Student: The target is a bacterial limonene-1,2-epoxide hydrolase domain-containing protein.

Target sequence: MNPIQVAETFFACWNHNRIDEALAMLADDVLYDNVPLPDIVGREGVADFHRGFGIGTDFLLDWKITHIAAADNVVLNERIDIFRHRDGGEISLPVMGTITVEDGRITVWRDYFDLGDFERQLAVIRGGQGGQDS

Starting antibody Fv: VH: QVQLVESGGGVVQPGRSLRLSCAASGFSLLFAIMHWVRQAPGKGLEWVAVIEAGTGDTYSVDSVKGRFTISRDNSKNTLFLQMNSLRAEDTAVYYCAKASYSSTGNQYFAVWGQGTTVTVSS VL: QSVLTQPPSVSAAPGQKVTISCSGSSSLLEDNDVSWYQQLPGTAPKLLIYDDSKRASGIPDRFSGSKSGTSTTLGITGLQTGDEADYYCGTWDKSLKAGVFGGGTKLTVL

Predicted complex (target, then binder):
Amino acid sequence: MNPIQVAETFFACWNHNRIDEALAMLADDVLYDNVPLPDIVGREGVADFHRGFGIGTDFLLDWKITHIAAADNVVLNERIDIFRHRDGGEISLPVMGTITVEDGRITVWRDYFDLGDFERQLAVIRGGQGGQDS
Amino acid sequence: QVQLVESGGGVVQPGRSLRLSCAASGFSLLFAIMHWVRQAPGKGLEWVAVIEAGTGDTYSVDSVKGRFTISRDNSKNTLFLQMNSLRAEDTAVYYCAKASYSSTGNQYFAVWGQGTTVTVSS
Amino acid sequence: QSVLTQPPSVSAAPGQKVTISCSGSSSLLEDNDVSWYQQLPGTAPKLLIYDDSKRASGIPDRFSGSKSGTSTTLGITGLQTGDEADYYCGTWDKSLKAGVFGGGTKLTVL
């Protein structure tokens, strides 16, 4: 598969809740860089991150590619990432990303987004559930 | 590197309050499942409370319900345990712990802090 | 009230093998995976085994875990004096949304 096909297949796996297939497309030492957050290195860390957040259980994904292009083995991709909560409600997050493909595997998965926007939408889903802030 | 550092322990009288903190680094608390686990002097480990990732649903052991509240401040990447109406039996070392999920779908306590000591005595 | 039961102590000589048992109800142990933790004197617990039998990163293969029905076992071969510690089994009870630990087992290396 060319780099764009790799990226499209990768997001399709996430969108169809085929999480183990998506993880298998990552290199063992993948860099997962959600730019507003600390880096995660390694396939196991990516898995833990998504499972811990409830991806595939509390949340189902609809990550919509709006624009995609490649510079050699780096796939530039603009998305609207939808996270649908099982009890209703959703997060709609604009994302600009890059995916680096080497030897048919993803070695860098980097996403730029507004973390504050994500947090505000998340807070609405459960009416401020969680810990006390005072 | 993933690190957890507890603070806020001390000596307090029964009926008083204390707030424990756990400073996290190397990961985001928004995307983590965090626990408090305690250990009374000379005793075993006792799970106290959890806050789930994302929406932050919380659960606690029956003996502390209504008295202890687990919470977090994502902007400071800090976990808290607010302990009200303290009793002598709450005397323990309190650990924060980061849970991980396995591929088979259960939790385990992957990373532990060094603990902070709470002593409740009259 | 979920309960995990461990022997209070075990002992063996350096170089020998020891096993530490952990038992609980079928609803607890058949539905949930077991993890094992080492607590050296004066230190925080450390993960040894997760998913019943998988070693945590950096844990030597002389530590092993297994589960059969309502019983789980931590095995330690080639015992060293540095293995003297308290050992806990633990699980997350998905149905009760609660963590559960065994009472702990003190290992003495004689």

Tutor: All the structures and binding effects discussed here come from a prediction model, not from laboratory measurement.

Student: Numbering sequentially along each chain, the first design is VH F31L/G56L. Should I prioritize it?

Tutor: No, predicted binding falls sharply. VH F31, in CDR-H1, sits against a hydrophobic patch formed by target L37, F49, F53, L115 and F118, while VH G56, in CDR-H2, only grazes target Q129. With the two leucines, the model cannot place the binder reliably. Leucine may fill the patch less well than an aromatic ring, but either edit could be responsible. The start remains the working design.

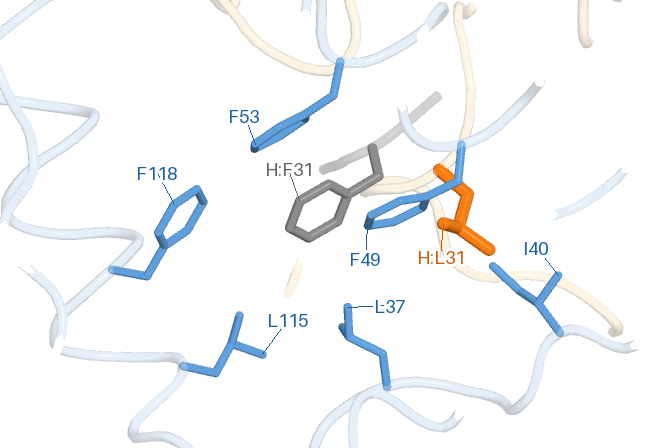
VH F31L beside target L37, F49, F53, L115 and F118, with the old side chain gray, the new one orange and target residues blue. Dashes in these pictures mark polar contacts in a single prediction; the description keeps to bonds found in a majority of the models.

Student: Following VH G26N, how does the binder compare with the working design?

Tutor: It is predicted to bind comparably. Glycine and asparagine both just brush target P38 from this CDR-H1 position. The pose shifts and VH T55 gains a backbone hydrogen bond to target R126, but with no net benefit, so the edit is left behind.

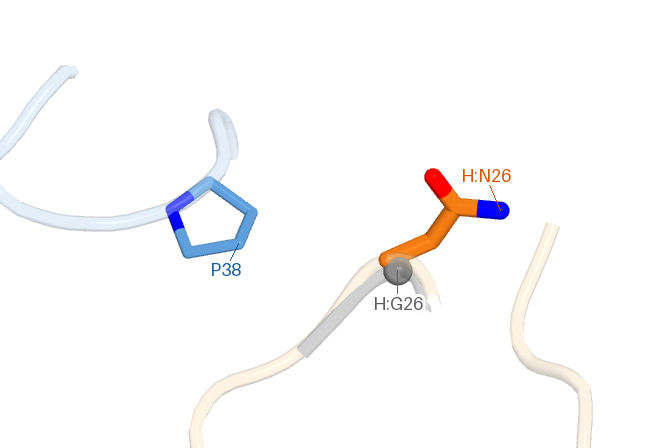
VH G26N next to target P38.

Student: Does VH S28N/L30I bring a gain in affinity?

Tutor: No, predicted affinity drops a long way. In CDR-H1, VH S28 lightly touches target loop residues L37 and P38, and VH L30 rests against target E119 on a helix. The variant has no dependable pose. Isoleucine branches closer to the backbone than leucine and may fit poorly, though its effect cannot be separated from the asparagine's.

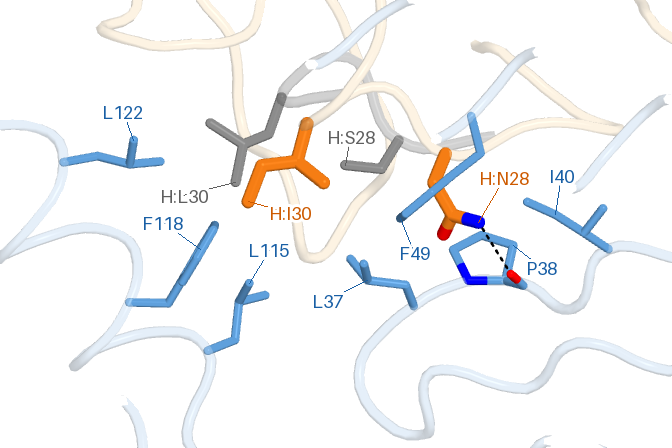
VH S28N/L30I with target residues including L37, P38, L115, F118 and L122.

Student: After VH S28V/F31Y, does the binder attach better?

Tutor: No, it is expected to attach far less well, and its placement becomes uncertain. Valine removes the hydroxyl of VH S28 near target L37 and P38, while tyrosine adds one to the ring that occupies the hydrophobic patch. Burying a hydroxyl without a partner is generally costly, which is one possible explanation for this pair's result.

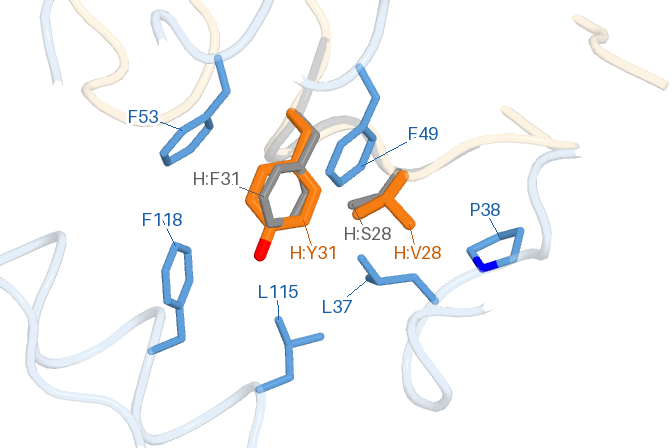
VH S28V/F31Y laid onto the earlier design's pose, with target L37, P38, F49, F53, L115 and F118.

Student: Is VH G54Y worth prioritizing?

Tutor: No, computed binding is much weaker. VH G54, in CDR-H2, makes only glancing contact with target F53 and L122, and with tyrosine no convincing complex forms. There may be too little room for a ring, or the loop may need glycine's backbone freedom.

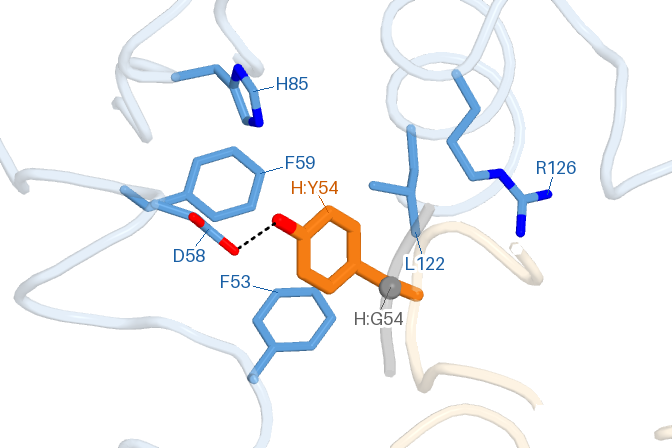
VH G54Y among target F53, D58, F59, H85, L122 and R126.

Student: How does VH I33S/T58S compare with the working design?

Tutor: It binds better in the prediction and becomes the working design, so both edits carry forward. VH I33, in CDR-H1, leans on target G52, whereas serine makes no lasting contact. In CDR-H2, VH T58 has no stable contact and its replacement just reaches target D133. Elsewhere, VH A53 stops packing against target F53, and VH Y101 gains a backbone hydrogen bond to target R51. Removing bulk may let CDR-H3 settle against that helix, but neither edit can be credited alone.

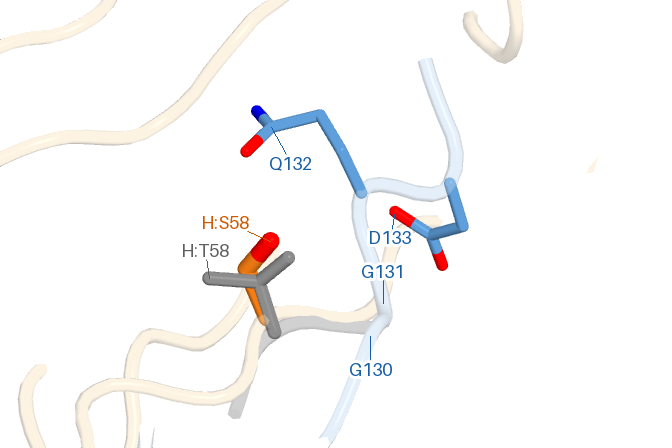
VH T58S near target G130, G131, Q132 and D133.

Student: Is VH F31W a gain-of-affinity edit?

Tutor: No, it greatly reduces modelled affinity. Tryptophan meets target L37, F49, F53 and F118, just as phenylalanine does in the working design, so the contacts do not explain the loss. Together with the leucine and tyrosine designs, it suggests a patch closely matched to phenylalanine's size and nonpolar ring.

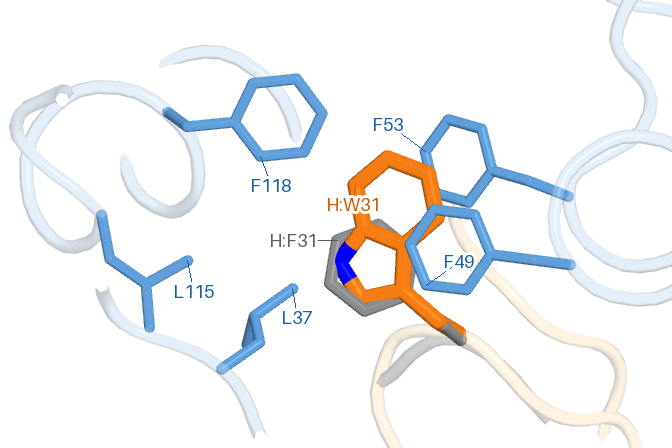
VH F31W with target L37, F49, F53, L115 and F118.

Student: Does the binder attach better with VH L30K?

Tutor: No, predicted attachment is far poorer. In the working design, VH L30 nestles against target F118, E119 and L122, and with lysine the model finds no trustworthy arrangement. The glutamate might seem to invite a positive charge, but the other neighbors are hydrophobic. Given the earlier design with isoleucine, leucine's shape may matter as well as its lack of charge.

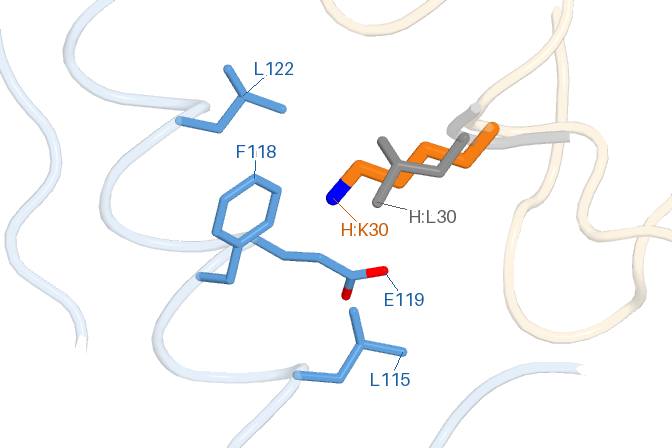
VH L30K laid onto the earlier design's pose, beside target L115, F118, E119 and L122.

Student: Should VH A53V/Y101Q be high on my list to make?

Tutor: No, expected binding falls steeply, and the pose is unresolved. VH A53, in CDR-H2, skims target G52 and F53. VH Y101, in CDR-H3, lies against target R51 and G52 and forms backbone hydrogen bonds to target D48 and R51. Valine could crowd this helix, and glutamine lacks the broad ring that covers it. Either or both may matter.

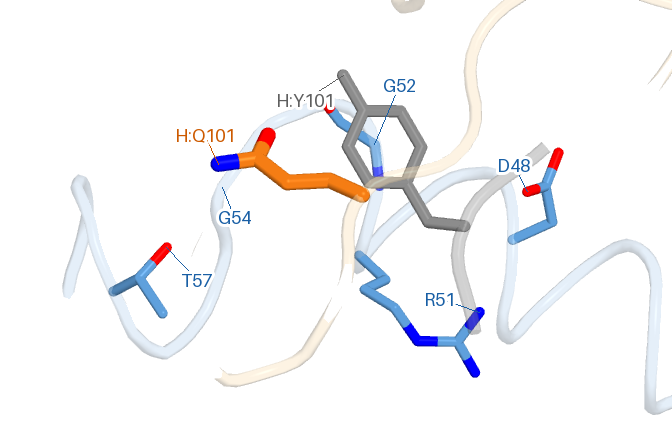
VH Y101Q with target D48, R51, G52, G54 and T57.

Student: Where does VH S103E stand against the working design?

Tutor: About level in predicted binding, and it is not kept. Both serine and glutamate at this CDR-H3 position make only marginal contact with target R51. Putting an opposite charge nearby does not produce a salt bridge here.

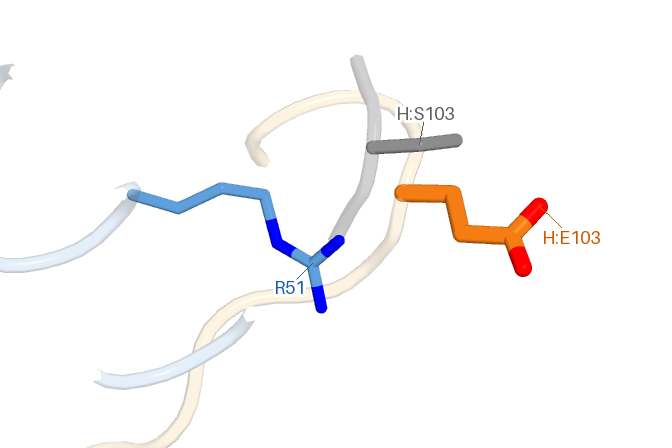
VH S103E near target R51.

Student: Does VH Y59H raise affinity?

Tutor: No, computed affinity is essentially unchanged, so tyrosine stays. VH Y59, in CDR-H2, has a faint contact with target D133, and histidine has no consistent partner. That contact probably contributes little.

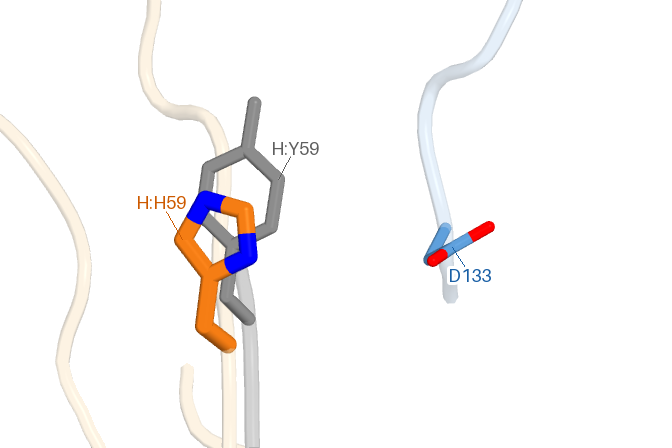
VH Y59H and target D133.

Student: After VH F27M/Y101E, does the binder hold on better?

Tutor: No, it is predicted to hold far more weakly, with no reliable pose. VH F27, in CDR-H1, only grazes target P38, though it might support its own loop. Glutamate removes the VH Y101 ring from target R51 and G52 and brings negative charge near target D48. Both designs that replace this tyrosine fare badly, which suggests it matters, but each includes a second edit.

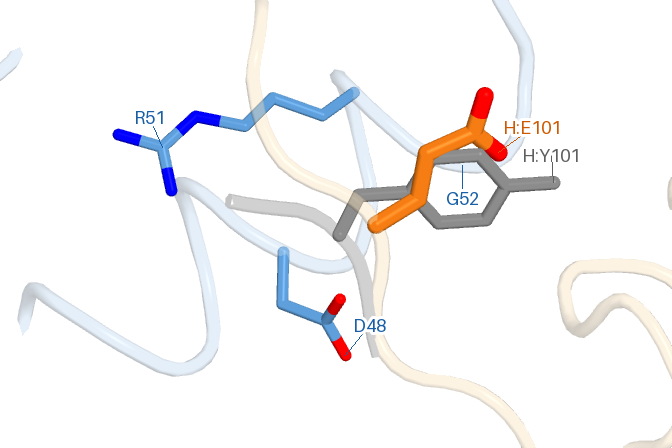
VH Y101E laid onto the earlier design's pose, with target D48, R51 and G52.

Student: Would you prioritize VH G56Y/S102D?

Tutor: No, modelled binding falls. VH G56 now lightly touches target R126, and tyrosine both packs against that arginine and hydrogen-bonds to it. However, VH T55 loses its own packing there. In CDR-H3, aspartate merely brushes target R51, as VH S102 does. The new contacts may come at a cost to the CDR-H2 loop's fit, although the aspartate could also contribute.

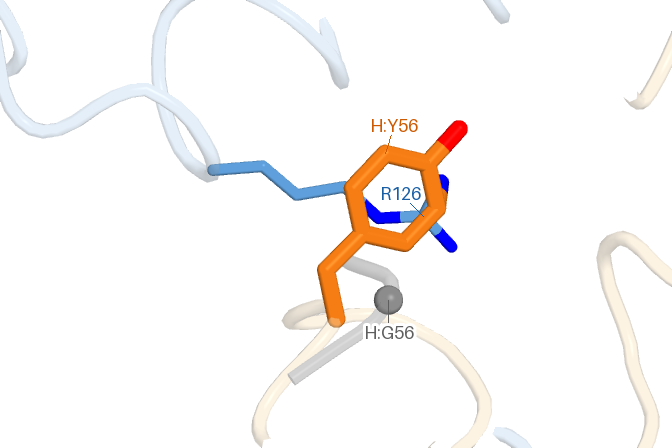
VH G56Y beside target R126.

Student: Following VH A53P, how does binding compare?

Tutor: It is predicted to be worse than the working design's. Proline presses on target G52 and F53, which alanine scarcely touches. It also restricts the backbone and removes an amide hydrogen. Taken with the design containing VH A53V, this suggests that a small side chain suits the spot better than extra packing.

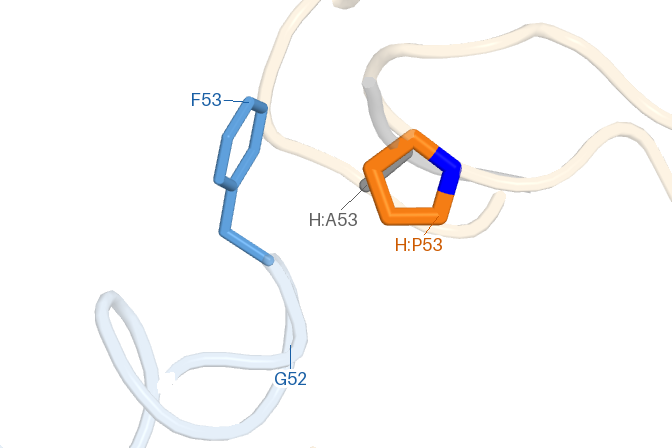
VH A53P with target G52 and F53.

Student: Is there an affinity gain from VH G56D?

Tutor: No, predicted affinity is much lower. Aspartate turns glycine's slight contact with target R126 into packing and a salt bridge, so the contacts do not account for the result. Designs with leucine, tyrosine or aspartate here all lose ground, and this one isolates the position. The loop may need a backbone conformation that glycine adopts most easily.

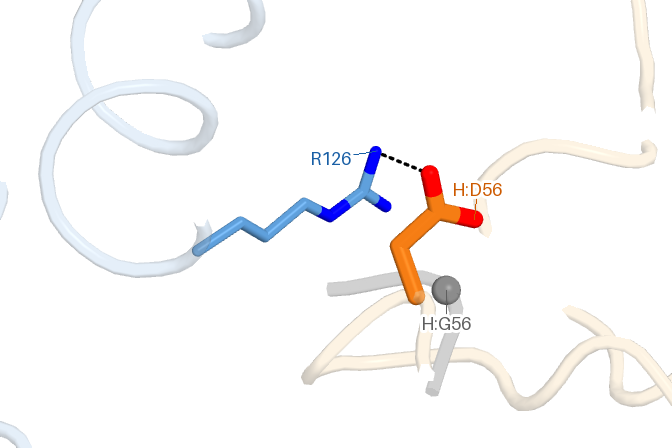
VH G56D next to target R126.

Student: With VH T55L, does the binder attach better than before?

Tutor: Yes, it is predicted to attach better, and this becomes the working design. VH T55, in CDR-H2, rests against target R126 and makes a backbone hydrogen bond to it. Leucine keeps both interactions and also reaches target L122 and I125 on the helix and H85 on a strand. Its longer, nonpolar side chain probably covers a largely hydrophobic surface that threonine leaves open.

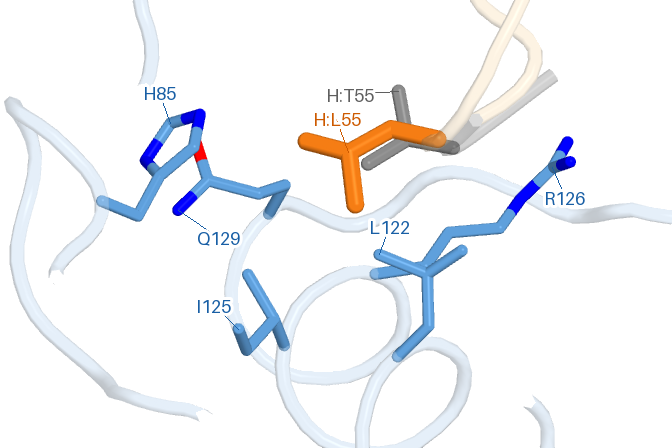
VH T55L among target H85, L122, I125, R126 and Q129.

Student: Which design ranks best overall?

Tutor: The one carrying VH I33S/T55L/T58S, with VL unchanged. Its predicted binding is far better than the start's, and its interface is modelled with confidence.

Its sequence: VH: QVQLVESGGGVVQPGRSLRLSCAASGFSLLFASMHWVRQAPGKGLEWVAVIEAGLGDSYSVDSVKGRFTISRDNSKNTLFLQMNSLRAEDTAVYYCAKASYSSTGNQYFAVWGQGTTVTVSS VL: QSVLTQPPSVSAAPGQKVTISCSGSSSLLEDNDVSWYQQLPGTAPKLLIYDDSKRASGIPDRFSGSKSGTSTTLGITGLQTGDEADYYCGTWDKSLKAGVFGGGTKLTVL

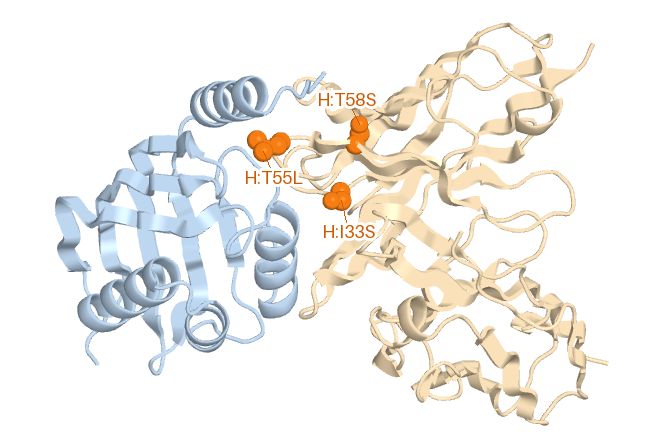
The whole final complex, with the target pale blue, the binder pale orange and the side chains that differ from the start as orange spheres.

Student: What does this target want from a binder?

Tutor: The predictions favor well-fitted nonpolar side chains: phenylalanine at VH 31 against target L37, F49, F53 and F118, leucine at VH 30 against target F118, E119 and L122, and leucine at VH 55 against target H85, L122, I125 and R126. CDR-H3 adds polar contacts. VH K98 forms a salt bridge with target D48, though no edit tests it, and VH Y101 covers target R51 and G52 while making backbone hydrogen bonds to target D48 and R51.

Around these, the predictions favor small residues: alanine at VH 53, glycine at VH 54 and 56, and serines at VH 33 and 58, judged as a pair. They argue against lysine at VH 30, a larger ring at VH 31 and, less certainly, losing the ring at VH 101. The edits at VH 26, 59 and 103, on the rim, make little difference. Even a new salt bridge is not worth giving up VH G56.